# Side-chain changes at a nanobody interface with a Cellvibrio STAS domain

The surface that this nanobody covers on its target, a STAS domain-containing protein from Cellvibrio, consists of helices and their adjoining loops. Nonpolar side chains lie along the helices, with polar and charged groups nearby. Every structure and binding outcome described here comes from prediction rather than experiment.

Target sequence: MSDQAVVVLPNRFDYGYHKEFQQKCTDYIGDELIKNIVFDFSRVEYLDSAALGMMMMWQRRAAASHKKMYIKGAKGATAQILAMANMQRLFDYL

Starting nanobody: EVQLVESGGGLVQTGGSLRLSCTASGSISSIDIMGWYRQVPGTQYELVAGILDGIRFWYEDSVKGRFTISRDNAKNTLYLQMNSLKPEDTGMYYCAGVNLRLQKLSWGQGTQVTVSS

Here is the predicted structure of the unmutated complex.
Amino acid sequence: MSDQAVVVLPNRFDYGYHKEFQQKCTDYIGDELIKNIVFDFSRVEYLDSAALGMMMMWQRRAAASHKKMYIKGAKGATAQILAMANMQRLFDYL
Amino acid sequence: EVQLVESGGGLVQTGGSLRLSCTASGSISSIDIMGWYRQVPGTQYELVAGILDGIRFWYEDSVKGRFTISRDNAKNTLYLQMNSLKPEDTGMYYCAGVNLRLQKLSWGQGTQVTVSS
């Protein structure tokens, strides 16, 4: 009975992941039992501008449905890239 | 590897203006995220303004309406136009950039901005 859903992101988080990412985000945002959505970056070693854009778009949609989004597990260059893209303004870090 | 070099800092009175420049040693078009950070002594680095892909911009709330970030690919330069400067804008200003294809970050050495009352 968790109100949290976790999206475990792939090693390469780029446009090639967009369909699976969209499906999961759509499903979780539409689920009335889910209030918190976590993007798990623990396996991510590459992300591109498409990934950043997708994150921002889905965060906006989740906020419109009164759901919070989180980042966890980001490390190394991935964590620095997320900070440089100002993701901390949109996502809480776990 | 791209090197970033800041210039344009200095001493200015409250209400004055400065324009910071950040010149890249390689093609700036290979740098996907660029931004300006500042550090007031004794504090953490603060994102002042950023630009992604030349399209998306963000500003720290205290500088909105006063600072403008812009990018000139032909001159290989990122700019920060700082108007209506206040003493709290005093700090070391750093240019930073990310090459997403390579997953690499670059930082400049900084340029000092001092705003006197």

Residues are numbered sequentially along each chain, not by an antibody scheme. Each design is compared with the parent sequence, meaning the best one found up to that point.

## L105->I

In our computational screen, L105->I is predicted to strengthen binding. In the binder's CDR3, leucine rests against target Q80 and M84; isoleucine keeps both and also reaches target A77. Branching closer to the backbone may fit this helical surface better while preserving hydrophobic character. The change is carried forward.

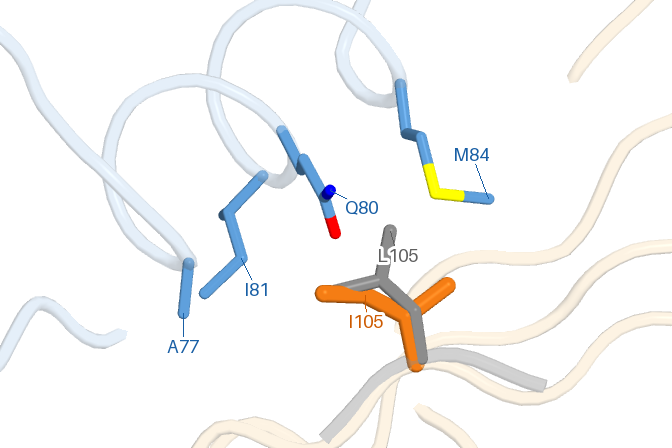
L105->I is shown with the old side chain in gray, the new one in orange, and target A77, Q80, I81 and M84 in blue. Here and below, any dashes link polar atoms that lie close in one sampled model; a bond that most other predictions lack is treated as absent in the text.

## W58->S

When W58->S is put into the binder, predicted affinity falls. The CDR2 tryptophan lies against target A85 and N86, whereas serine only grazes N86. With the present neighbouring residues, that lost packing seems to go uncompensated, and the parent sequence stands.

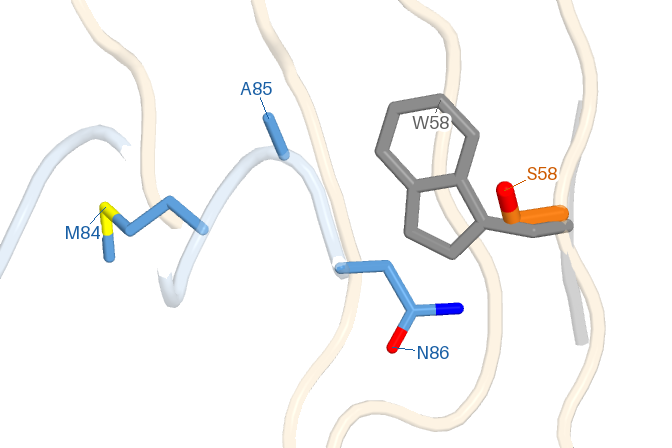
W58->S is shown beside target M84, A85 and N86.

## W58->M

In the modelled complex, W58->M is an affinity-enhancing change. Methionine holds on to target A85 but gives up target N86. A flexible nonpolar chain may settle here more easily than a rigid ring, although the contacts alone do not explain the gain. M58 enters the parent sequence.

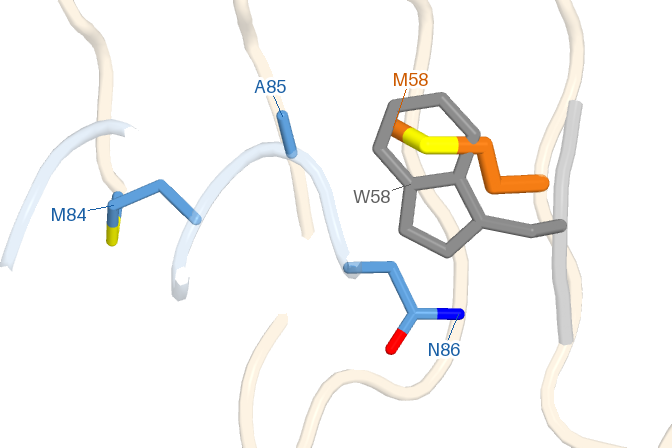
W58->M is shown beside target M84, A85 and N86.

## Q103->M

Computed against the parent sequence, Q103->M is flat for binding. The CDR3 glutamine touches target Y46 and I81 and hydrogen-bonds to the backbone of target L47. Methionine loses that bond but contacts all three residues and target A77, while binder I105 gains target I81. Added packing plausibly offsets the lost bond, and Q103 stays.

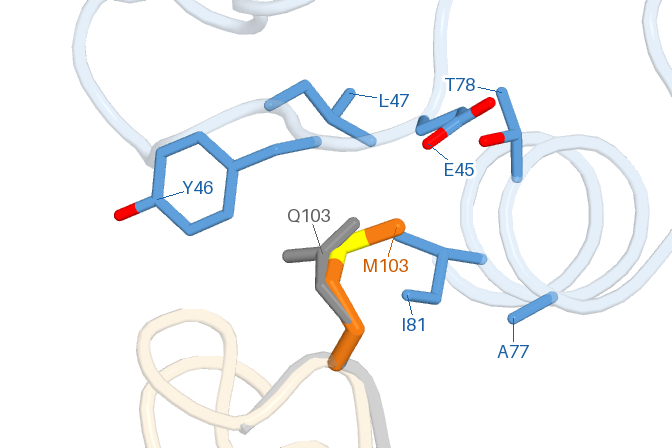
Q103->M is shown with target residues including Y46, L47, A77 and I81.

## I33->L and I105->L

Following I33->L and I105->L, the target is expected to be bound less well than by the parent sequence. In CDR1, L33 adds target M84 to the existing contact with A85, but binder M58 loses A85. Position 105 still meets target Q80 and M84. Undoing the earlier favorable isoleucine is a likely cost, though the two effects are not separated. Neither change is kept.

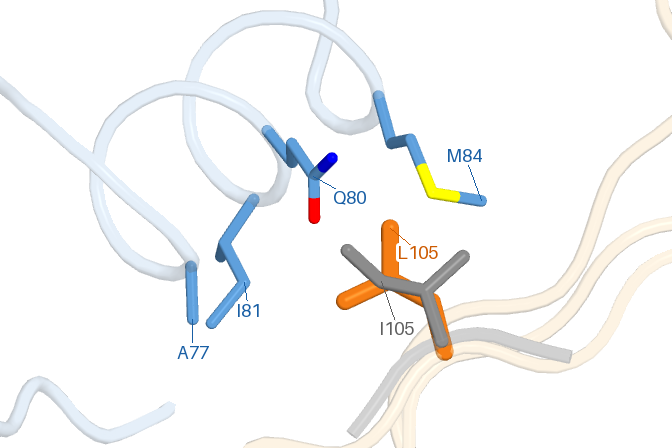
I105->L is shown against target A77, Q80, I81 and M84.

## V98->A, L100->I and R101->L

The screen predicts that V98->A, L100->I and R101->L together weaken binding greatly. All lie in CDR3. Alanine keeps target M84 but loses target I81, which binder Q103 also lets go. I100 retains the leucine's partners, and position 101 still only skims target Y46.

New contacts from binder I33 to target M84 and binder Q103 to target A77 do not rescue the design, which is set aside. Uncovering the hydrophobic target I81 may be the main penalty, but no single change can be blamed.

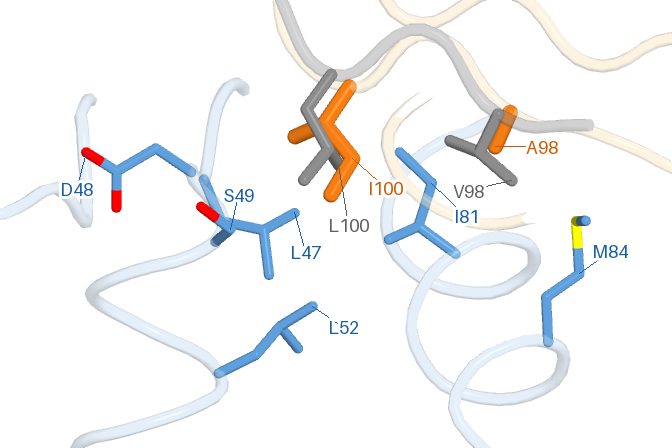
L100->I and V98->A are shown with target residues including D48, S49, I81 and M84.

## R56->Q and I105->G

With R56->Q and I105->G in the binder, predicted affinity falls sharply. The CDR2 arginine leans on target M56, while glutamine scarcely reaches target M56 and R60. Glycine at 105 gives up target Q80 and M84 and may also loosen CDR3. Either loss could contribute, despite a new contact between binder I55 and target S49. Both changes are dropped.

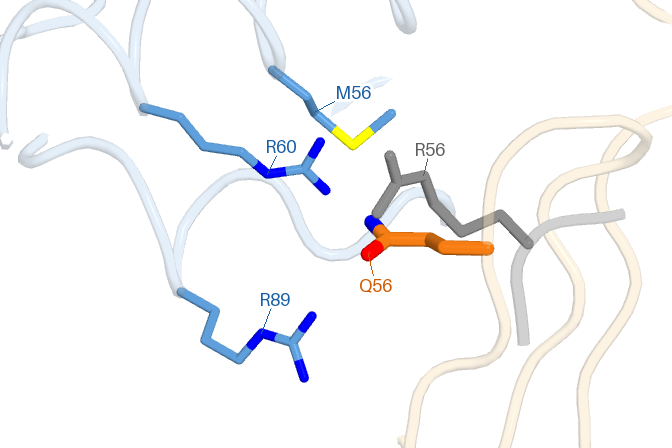
R56->Q is shown near target M56, R60 and R89.

## D32->Q

For the modelled complex, D32->Q is affinity-neutral. Neither side chain at this CDR1 position makes lasting contact with the target, which may be why removing the charge matters little. Binder I55 picks up target M56 without evident benefit, and the parent sequence is retained.

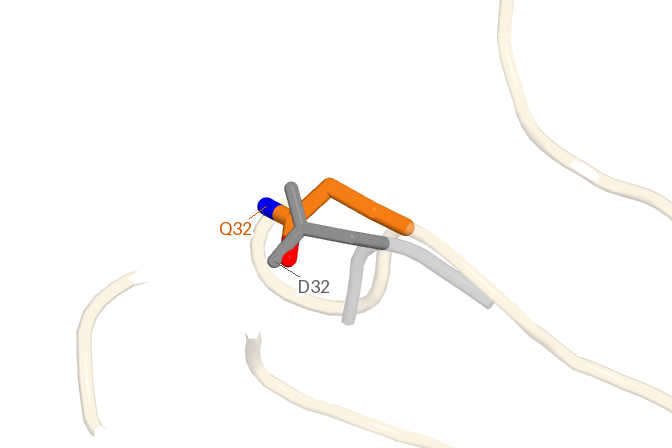
D32->Q is shown with no target residue close enough to be drawn.

## I31->L, I33->L and R56->V

Relative to the parent sequence, the computed outcome of I31->L, I33->L and R56->V is positive for binding. Position 31 in CDR1 remains off the interface, L33 adds target M84 to A85, and V56 gives up the arginine's contact with target M56. Elsewhere in CDR2, binder F57 now meets target M56 and A85, binder L52 meets target S49, and binder M58 leaves target A85.

The gain may come from this repacking, which brings an aromatic ring onto nonpolar side chains from both target helices. Credit belongs to the combination, and all three changes are carried forward.

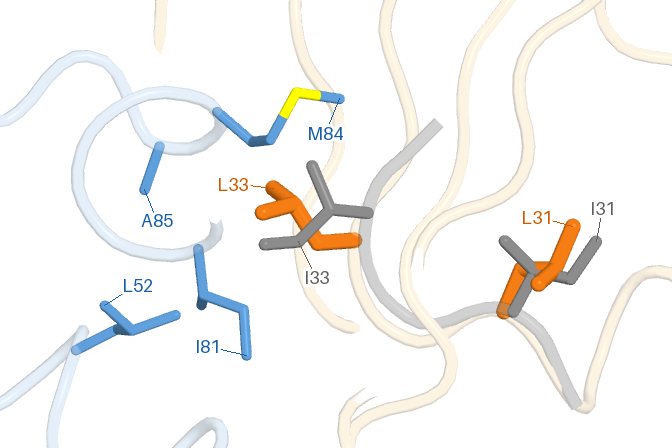
I33->L and I31->L are shown with target L52, I81, M84 and A85.

## L52->R, M58->L and R101->I

After L52->R, M58->L and R101->I, the target is predicted to be bound far less well. Binder L52 sits against target S49 and L52; arginine replaces this packing with a hydrogen bond to S49, and binder F57 loses target M56. Position 58 shifts from target R89 to N86, while position 101 remains marginal at target Y46.

A charge may disrupt the nonpolar packing of CDR2, although its effect is not isolated. Binder I105 gains target A77 and I81, but the design is discarded.

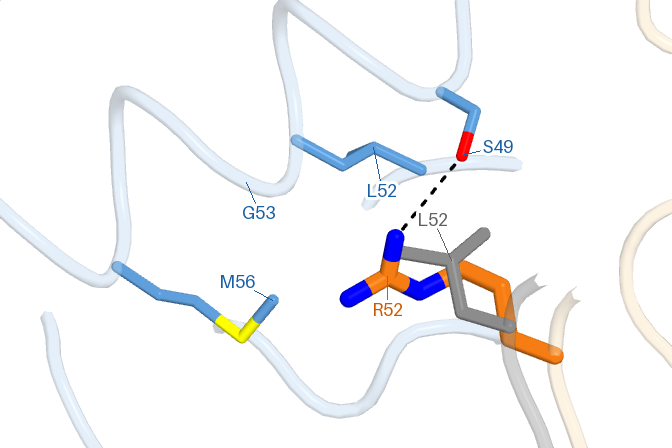
Binder L52->R is shown facing target S49, L52, G53 and M56.

## L33->R, F57->M and L100->W

In the screen, L33->R, F57->M and L100->W are predicted to weaken binding severely. In the parent sequence, L33 covers target M84 and A85, F57 covers target M56 and A85, and L100 covers target D48, S49 and I81. The variant cannot be placed reliably on the target, so its contacts are unknown. Buried charge and excess bulk are possible causes, and none of the changes is kept.

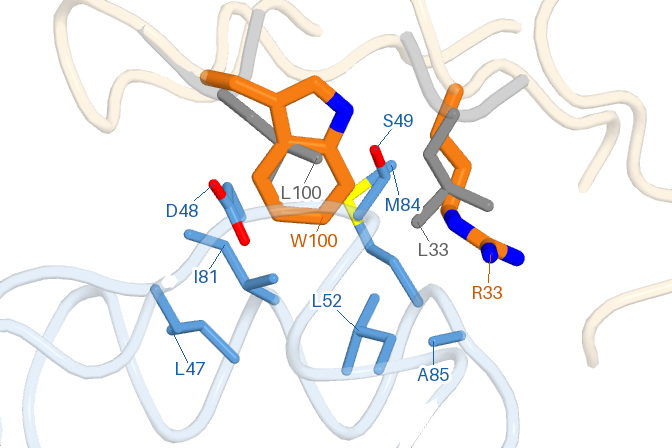
L100->W and L33->R are shown with target residues including S49, I81, M84 and A85.

## M58->N

When M58->N is introduced, predicted affinity holds. Methionine now lies against target R89, and asparagine merely brushes target N86. Position 58 may matter less now that binder F57 covers target A85. The parent sequence is unchanged.

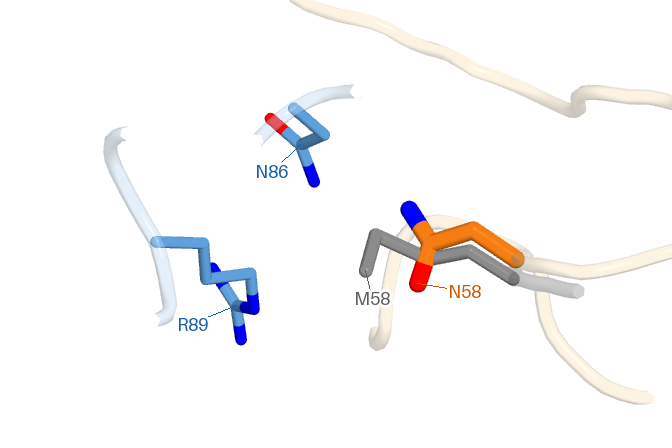
M58->N is shown near target N86 and R89.

## L33->F, F57->L and A96->Y

For the binder in complex with the target, L33->F, F57->L and A96->Y are modelled as strongly affinity-reducing. Beforehand, binder L33 and F57 share target A85, and A96 in CDR3 just reaches target M84. Afterwards, no dependable binding arrangement emerges. Two new rings near target M84 could crowd the interface, and losing the ring at 57 may add to the cost. The design is not adopted.

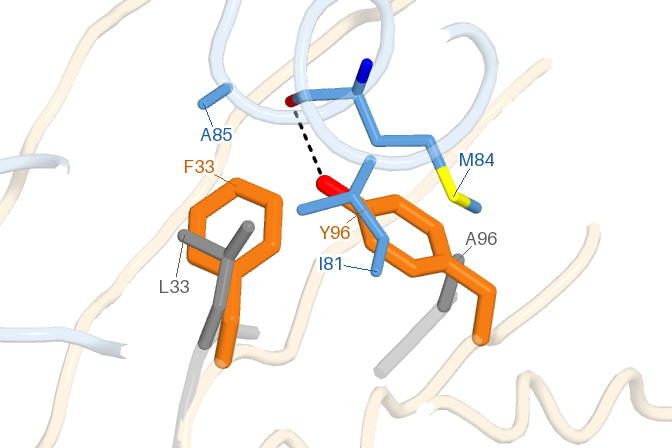
L33->F and A96->Y are shown around target I81, M84 and A85.

## L100->F, R101->M and Q103->V

Computed against the parent sequence, L100->F, R101->M and Q103->V are negative for binding. F100 keeps the leucine's partners and adds target L52, while position 101 still hardly touches target Y46. V103 retains target Y46 but loses target I81 and the hydrogen bond to target L47. Unlike methionine earlier, valine offers no packing in exchange, which may account for the decline. The parent sequence stands.

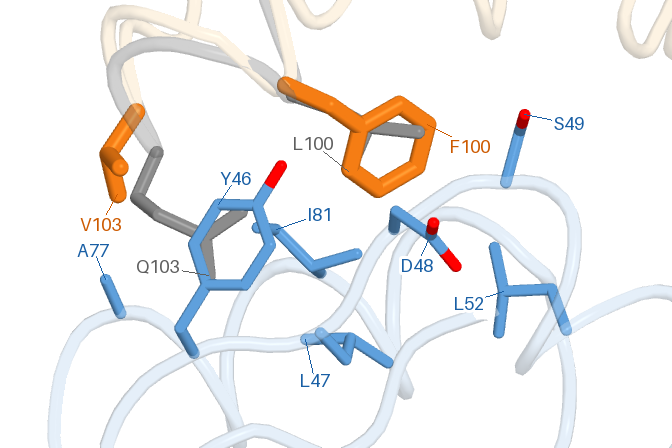
L100->F and Q103->V are shown with target residues including Y46, L47, L52 and I81.

## F57->Y, M58->F and L100->F

Following F57->Y, M58->F and L100->F, the target is expected to be bound about as well as before. Y57 loses target M56 and only grazes target M84 and A85, while F58 keeps target R89. F100 trades target I81 for target L52, as binder I105 takes up target I81 and binder L52 releases target L52. Nonpolar coverage appears to be redistributed without net benefit, so the changes are not retained.

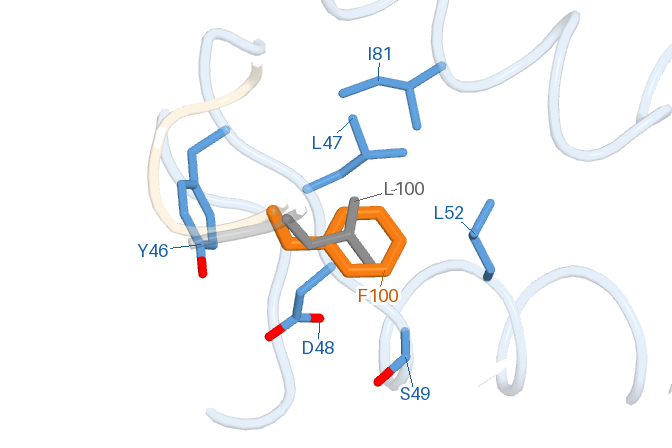
L100->F is shown with target residues including D48, S49, L52 and I81.

## D32->Q and M58->S

Our screen predicts that D32->Q with M58->S strengthens binding. Position 32 still has no stable target partner, and serine exchanges methionine's contact with target R89 for a light touch on target N86. Binder L100 gains target L52, which may help, but the changed residues' own contacts do not explain the result. Q32 was neutral and S58 unfavorable in earlier backgrounds, suggesting that their effects depend on the surrounding sequence. Both are kept.

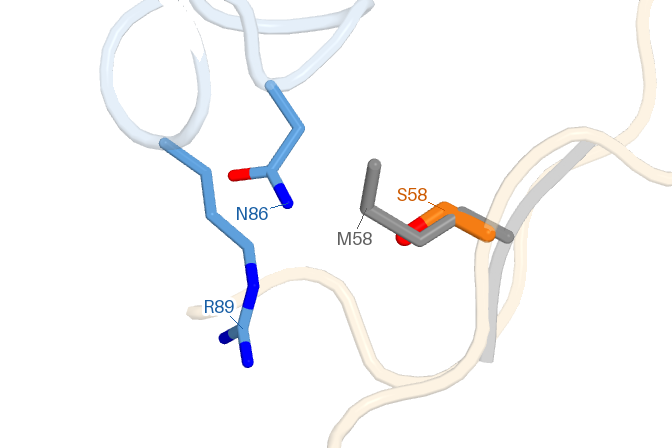
M58->S is shown near target N86 and R89.

## I31->L, D32->Q, I33->L, R56->V, W58->S and L105->I combined

These changes define the best design overall, which is predicted to bind far better than the starting nanobody and has a confidently modelled interface.

Final sequence: EVQLVESGGGLVQTGGSLRLSCTASGSISSLQLMGWYRQVPGTQYELVAGILDGIVFSYEDSVKGRFTISRDNAKNTLYLQMNSLKPEDTGMYYCAGVNLRLQKISWGQGTQVTVSS

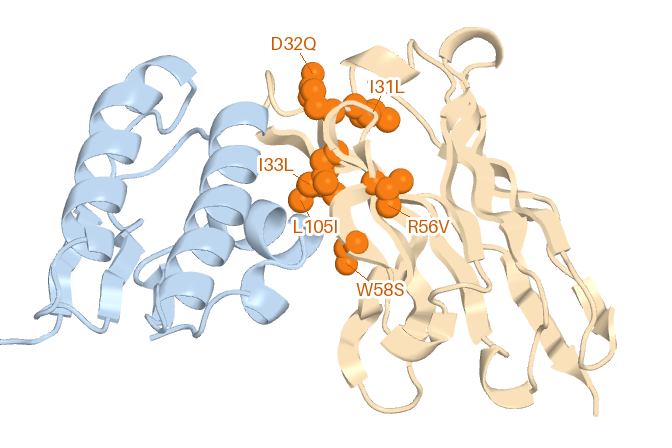
The whole final complex is shown with the target in pale blue, the binder in pale orange, and side chains that differ from the start as orange spheres.

## What the target asks of a binder

The predictions favor medium-sized hydrophobic side chains around target I81, M84 and A85, supplied by binder L33, V98, L100 and I105, with isoleucine preferred to leucine at 105. In CDR2, they favor nonpolar binder L52 against target S49 and L52, and binder F57 spanning target M56 and A85. Binder Q103 adds a hydrogen bond to the target L47 backbone, although methionine packing can substitute.

Several supporting residues are never varied, so their importance is inferred from contacts alone. Binder Y37 and W107 flank target M84, with Y37 hydrogen-bonding to its backbone, and binder L47 meets target N86. Binder D53 hydrogen-bonds to target S49, and binder D61 forms a salt bridge with target R89. The preference at binder position 58 depends on context.

The predictions disfavor designs that shrink binder positions 98, 103 or 105, place arginine at 33 or 52, or add rings at both 33 and 96. These cautions all come from combined changes, but together they point to a surface best served by close nonpolar packing without added charge or crowding.